Scientist: How does a helical minibinder cover a patch of greasy side chains while accommodating the charges around its rim? That is the problem posed by this site on the molybdopterin synthase sulfur carrier subunit from Psychrobacter.

The target sequence is MSITDATMDINILYFAGLADEAKCHEEKVTVRQSLSLTGLYEHLSQKHRFSRPQSQLRVAVNDYFVKWNEAIYDGDNVVFILPVAGG

The starting binder is SAAAAAAARAARAAMIEFLDEAELSLLRRLRESAKRLLREMSREEALRELERIMREAMEEQKEKMREKGYNVEGLDELEEDFRKFIRDIVRQNQ

Backbone model:
């Protein structure tokens, strides 16, 4: 087993429209350890056919909002937040 | 004026950040409460208590929004999203 084949488990929480499109609020996924948050969203978006681009979302890791370039690790809890429409 | 437009954009961005933080906080609180309540009471009782917690948090949020002069109309849809979330997490954590 090489480092390039190493995987991690990420716990995903969906809400609102993303949860509707995913047809679930929670999902555990196994991905390569090198996968970025941006790559994670792209993977999930392709899997669930999400209608929302990453640019319309915020992402939280372990209860804190982070930039999309934040590293993620095995066992992390990731939440995708759609902005509530103001106005 | 350009200054007025910039101020309006900043105020809207602050409102969105305020709402996003409140949403994330309530999601965490509901998940944590579900774990505790399901050890202490029936599924039906836990659902009722989680909905009470959510409604109280949403009413508090609406009041804060009104105090800041923000429109609260979209929060009714958010409340329904939380109800779906509550039902799903109780079902999954039985």

Colleague: All structures and binding changes here are predictions, not measurements. Initially, the binder's first helix lies across the target's F65, V79 and I81, and its third helix runs past the target's F15 and H25. Each design is compared with the running best.

Scientist: Can you tell me how binding shifts, if at all, with D20L+R28M?

Colleague: It is predicted to shift upward, making this the running best. Binder L20 gives up aspartate's salt bridge to target R58 but still lies against R58 and F65, and now meets P83. Binder M28 touches target D63, as arginine did. Leucine plausibly suits these largely nonpolar surroundings, though neither substitution is isolated.

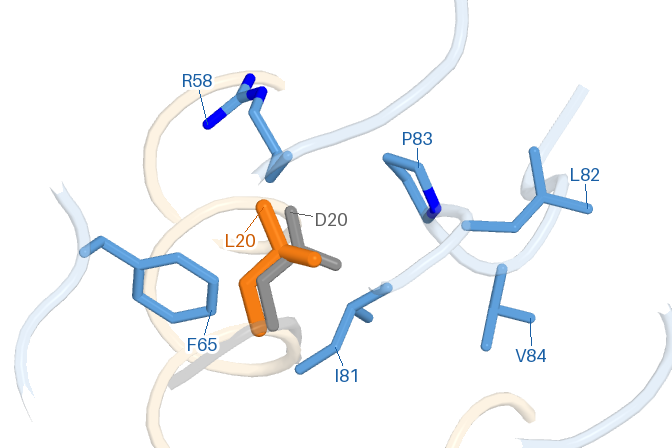
D20L near target R58, F65 and P83, with the old side chain gray, the new one orange and the target's residues blue. These views use one predicted model apiece and draw its polar contacts as dashes; the text follows the consensus of the predictions, so the two can differ.

Scientist: What happens to affinity with R12S+L27F?

Colleague: Predicted affinity falls sharply. Binder position 12 lets go of target G87. Binder F27 keeps target F15 but trades I81 for L13 and V79, while binder L24 loses V79 and I81. The larger ring may disturb its neighbor's fit.

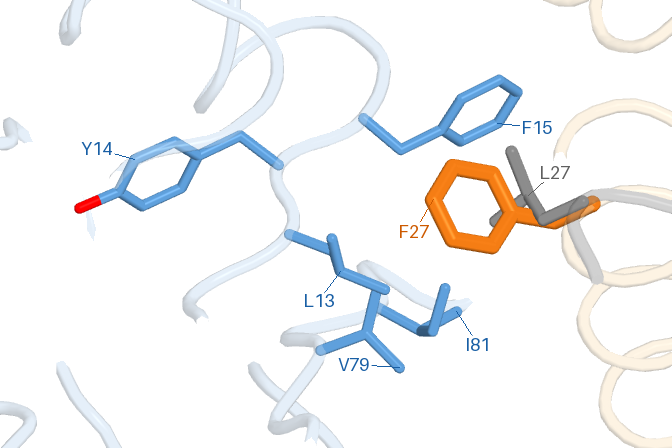
L27F among target L13, F15, V79 and I81.

Scientist: Would E80G+D88R be a stronger or weaker candidate?

Colleague: Neither; it looks equivalent in the model, so it isn't kept. Binder position 80 stays off the target. Binder R88 exchanges aspartate's hydrogen bonds to target H25 for a salt bridge with target D20 and contact along A19, C24 and H25, perhaps an even trade.

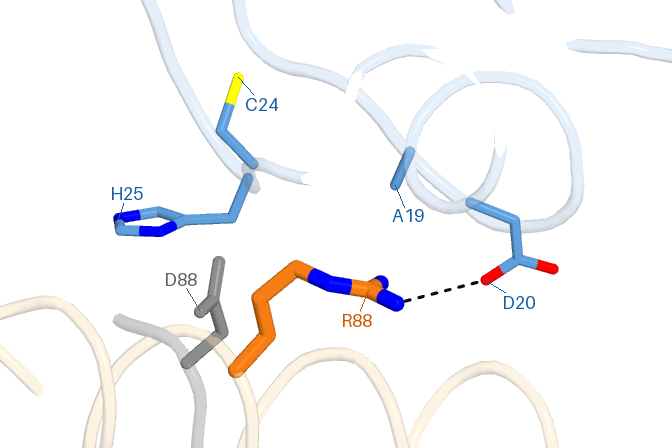
D88R beside target A19, D20, C24 and H25.

Scientist: So if I introduce E23Q+G69D, does binding go down?

Colleague: No, it is expected to hold steady, and the running best stands. Binder E23 rested against target F15 and I81, whereas glutamine only grazes that area. Position 69 makes no lasting contact either way. The charge at 23 seems dispensable.

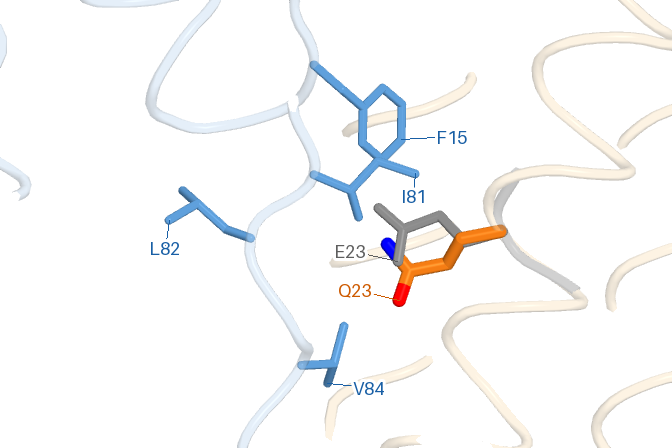
E23Q near target F15, I81, L82 and V84.

Scientist: What happens if we go with L20H+E21D+L24M+D88E?

Colleague: Predicted binding gets much weaker, and the binder has no reliable placement. The replaced residues at 20, 21 and 24 all touched target F65, and binder D88 hydrogen-bonded to target H25. Reshaping so much around one aromatic ring may be the trouble.

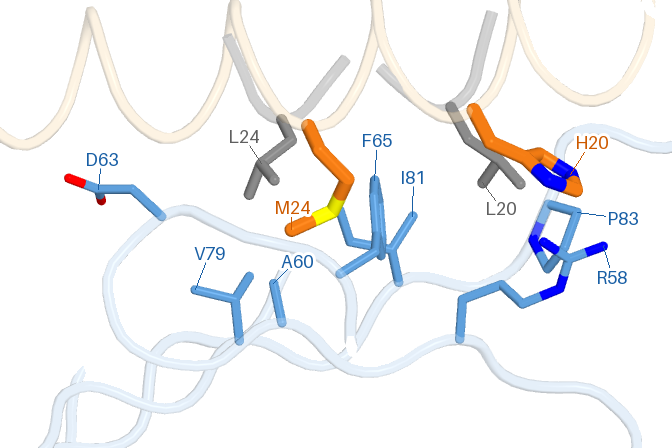
L24M and L20H laid onto the earlier pose, near target R58, A60, F65 and I81.

Scientist: True or false: E23Q+R29L+F85H+D88R would outperform the running best.

Colleague: True, by prediction, and all four carry forward. Binder Q23 touches target I81, while L29 stays clear of the target. Binder H85 keeps target F15 but drops phenylalanine's contacts with L13 and H25. Binder R88 again pairs with target D20, while binder I89 gains target H25 and Q92 hydrogen-bonds to the backbone of target K23. E23Q and D88R each appeared in a tie, so the gain may come from the other substitutions or the combination.

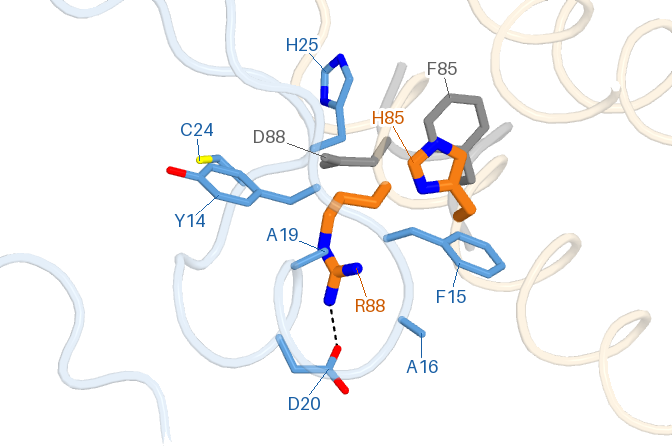
D88R and F85H near target F15, A19, D20 and H25.

Scientist: How does binding shift with I16V+Q23W+M28K+R88Q?

Colleague: Steeply downward in the prediction, with no trustworthy arrangement of the complex. Binder I16 only brushed the target, but Q23 touched target I81 and M28 touched L13 and D63. Tryptophan could crowd the interface, and glutamine cannot keep binder R88's salt bridge to target D20. The blame can't be divided.

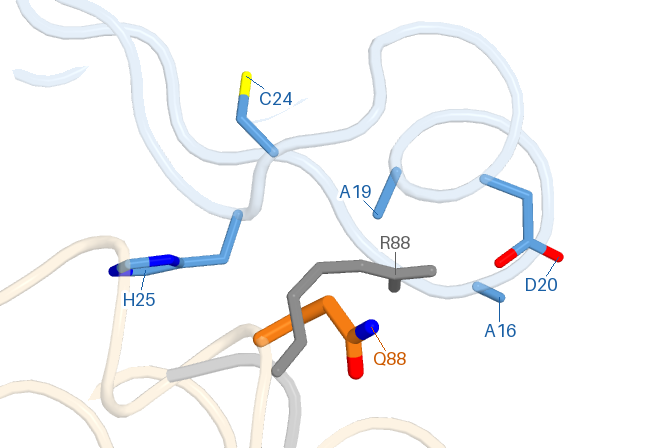
R88Q laid onto the earlier pose, near target A19, D20, C24 and H25.

Scientist: What does I16V+D81F do to affinity?

Colleague: Computed affinity falls. Binder position 16 remains marginal. Binder D81 lay against target F15 and A16, whereas phenylalanine meets A16 and V84. The binder shifts, with L20 and Q23 losing target I81 and L24 losing A60. The added bulk may pull it off its seat.

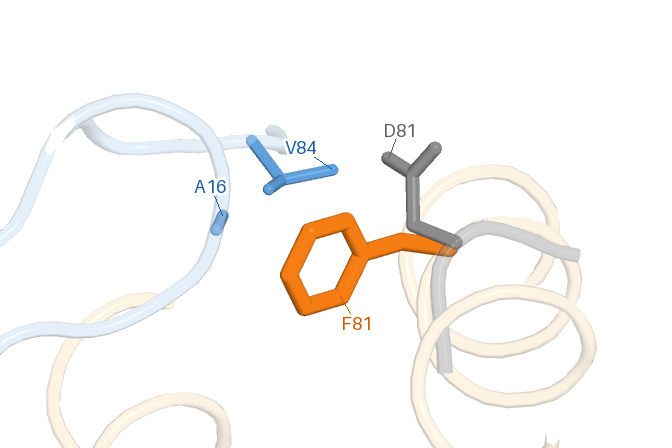
D81F near target A16 and V84, with the old binder laid onto the new pose.

Scientist: Is A4S+E63R stronger or weaker?

Colleague: Neither, the model suggests, and it isn't adopted. These binder positions, in the first and second helices, lie away from the target before and after, which probably explains why even a charge reversal goes unnoticed.

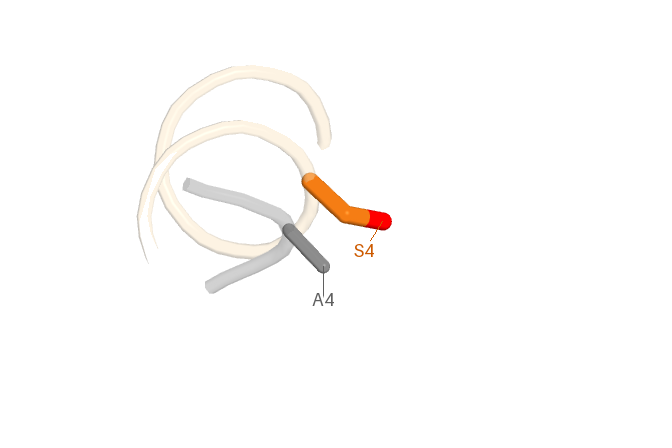
A4S, with no target residue close enough to draw.

Scientist: If I introduce L20K+E21K+L27M+R88I, does binding go down?

Colleague: Yes, the predicted drop is large, and the binder's position becomes uncertain. Lysines at 20 and 21 would bring positive charge near target R58 and F65. Methionine alters the side chain covering target F15 and I81, and isoleucine forfeits the salt bridge to target D20. Any of these could contribute.

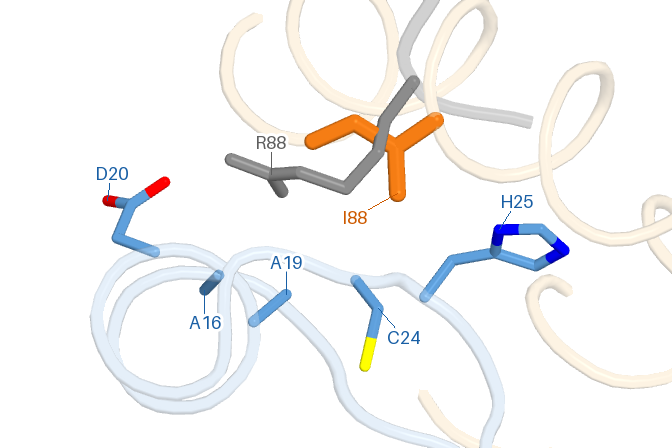
R88I laid onto the earlier pose, near target A19, D20, C24 and H25.

Scientist: And if we go with M15A+E17I+L20F+K84L?

Colleague: Modelled binding weakens greatly, leaving no dependable docking. Binder M15 only skimmed the target's tail, but binder E17 and K84 formed salt bridges with target R58 and D20, respectively. Nonpolar replacements can make neither, and phenylalanine may fit poorly in leucine's place beside target F65.

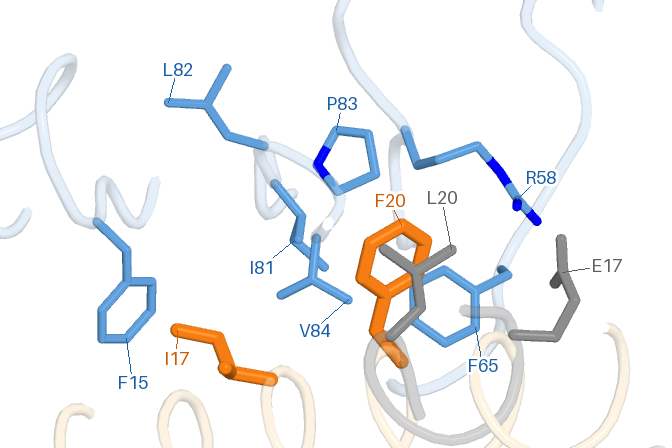
L20F and E17I near target R58, F65, I81 and P83.

Scientist: True or false: R88D+I89R would outperform the running best.

Colleague: False, it is expected to underperform. Binder D88 loses the bridge to target D20 and scarcely reaches H25. Binder R89 keeps target H25 and gains a salt bridge to E26, but binder Q92 loses its hydrogen bonds to the target backbone. The new ion pair apparently doesn't compensate.

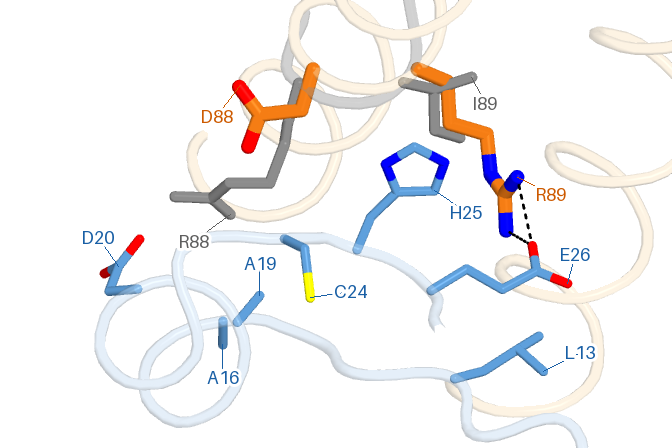
R88D and I89R near target D20, C24, H25 and E26.

Scientist: Which way does binding shift with M15Q+E21R+L27K+K84G?

Colleague: Far downward, as computed, and the model cannot settle on a complex. Binder M15 was peripheral, but arginine at 21 adds positive charge near target R58, and lysine at 27 brings a charge to target F15 and I81. Glycine removes binder K84's salt bridge and may loosen the helix. All are possible causes.

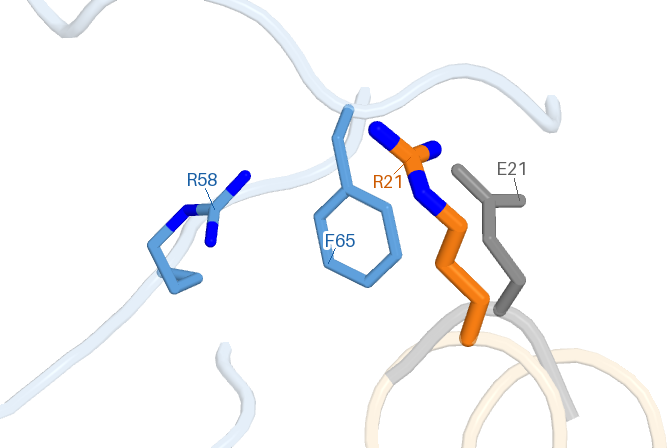
E21R laid onto the earlier pose, near target R58 and F65.

Scientist: What happens to affinity with E21W+Q92D?

Colleague: Predicted affinity holds steady, so the running best stays. Binder W21 only brushes target D63 and F65, where glutamate rested on F65. Binder D92 loses target K23 and C24 but retains hydrogen bonds to H25, which may be enough.

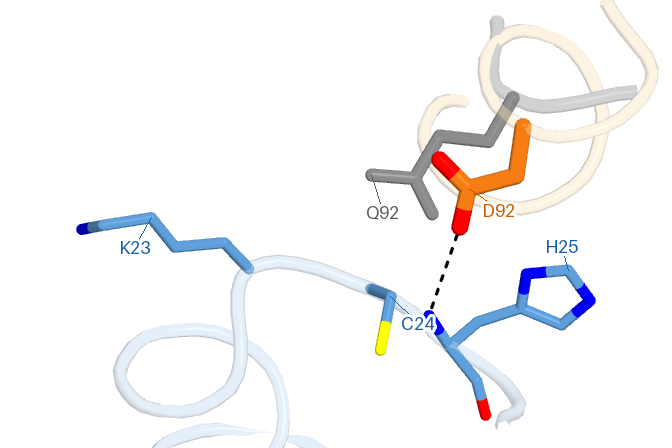
Q92D beside target K23, C24 and H25.

Scientist: Would I16V+L20Y+E21L+L24A be stronger or weaker?

Colleague: Much weaker, the prediction says. Binder V16 leaves the target, L21 still touches target F65, and Y20 keeps leucine's partners while adding L82. But binder L24 spanned target A60, D63, F65, V79 and I81, and alanine hardly reaches F65 and I81. Hollowing out that central contact is a likely cost.

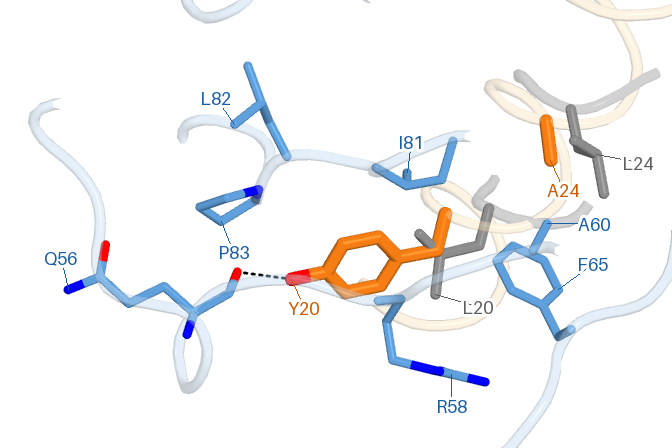
L20Y and L24A near target R58, A60, F65 and I81.

Scientist: Does binding go down with E21W+I89Y?

Colleague: Yes, it is predicted to drop. Binder W21 lies against target Y64 as well as F65, and Y89 touches target H25 just as isoleucine did. The contacts don't explain the loss, though E21W's earlier tie casts suspicion on tyrosine.

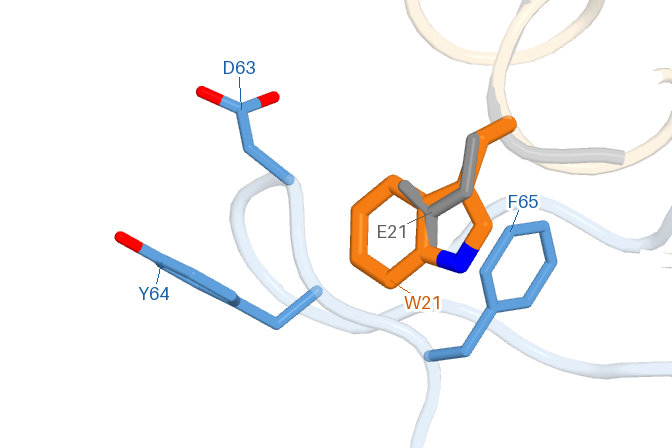
E21W beside target D63, Y64 and F65.

Scientist: What about going with L20I+I89Q?

Colleague: Computed binding gets much weaker. Binder Q89 still touches target H25, but Q92 loses its hydrogen bond to target K23. Binder I20 keeps target R58, F65 and P83, yet positions 20, 24 and 27 all lose I81. Isoleucine branches closer to the backbone than leucine and may seat the helix differently.

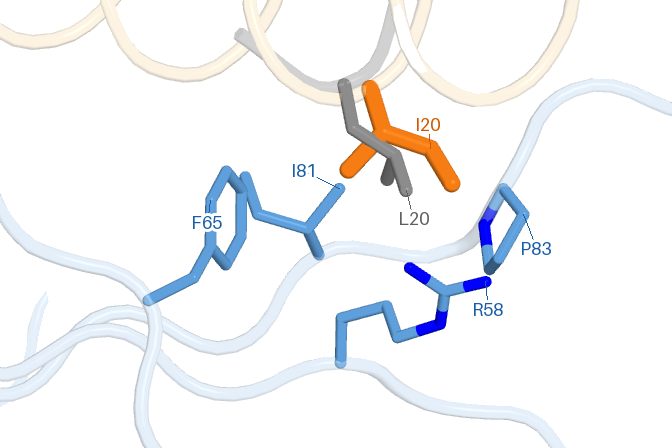
L20I near target R58, F65, I81 and P83.

Scientist: True or false: L20I+L27K would outperform the running best.

Colleague: False, it is predicted to underperform badly, with no credible binding position. Both binder leucines touched target I81, and L27 also covered F15. Altered branching and a charge against that greasy surface could each hurt.

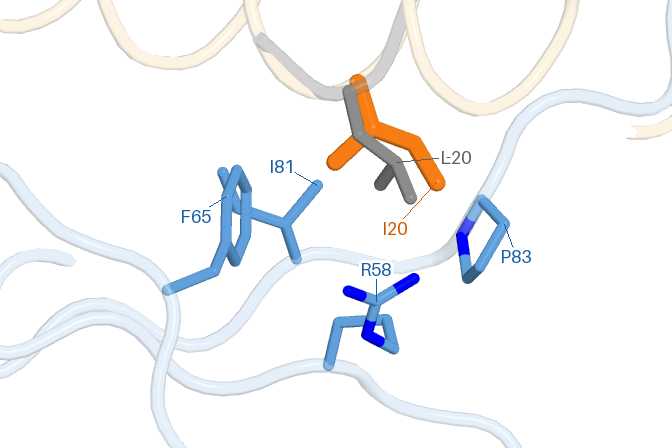
L20I laid onto the earlier pose, near target R58, F65, I81 and P83.

Scientist: Which design comes out best overall?

Colleague: The one carrying D20L+E23Q+R28M+R29L+F85H+D88R. It is predicted to bind better than the start, and its interface is modelled with confidence.

Its sequence is SAAAAAAARAARAAMIEFLLEAQLSLLMLLRESAKRLLREMSREEALRELERIMREAMEEQKEKMREKGYNVEGLDELEEDFRKHIRRIVRQNQ

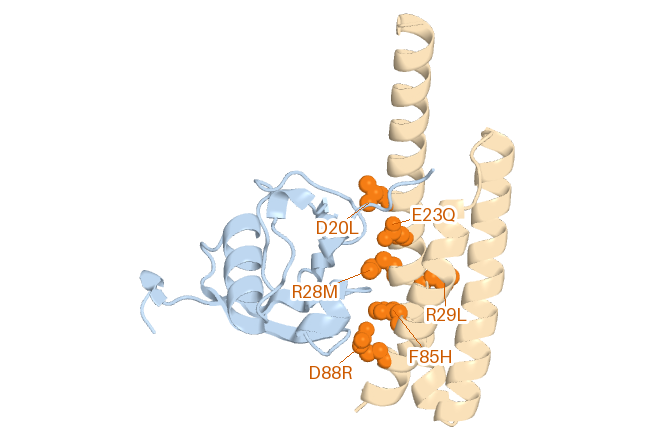
The final complex, with the target pale blue, the binder pale orange and side chains that differ from the start as orange spheres.

Scientist: So what does this target want from a binder?

Colleague: The predictions favor leucines at binder positions 20, 24 and 27, covering the nonpolar surface formed by target F15, A60, F65, V79, I81 and P83. Every design replacing one of those leucines is predicted to bind far worse, although always alongside other substitutions.

At the rim, the favored design pairs binder E17 with target R58, R31 with target E26, and K84 and R88 with target D20. Binder D81, F82 and H85 surround target F15, while isoleucine at 89 and a hydrogen-bonding side chain at 92 engage target H25.

The predictions argue against charge or altered shape in the leucine row, a bulky ring at 81, replacing I89, and stripping away the rim's salt bridges. Positions away from the target seem more forgiving.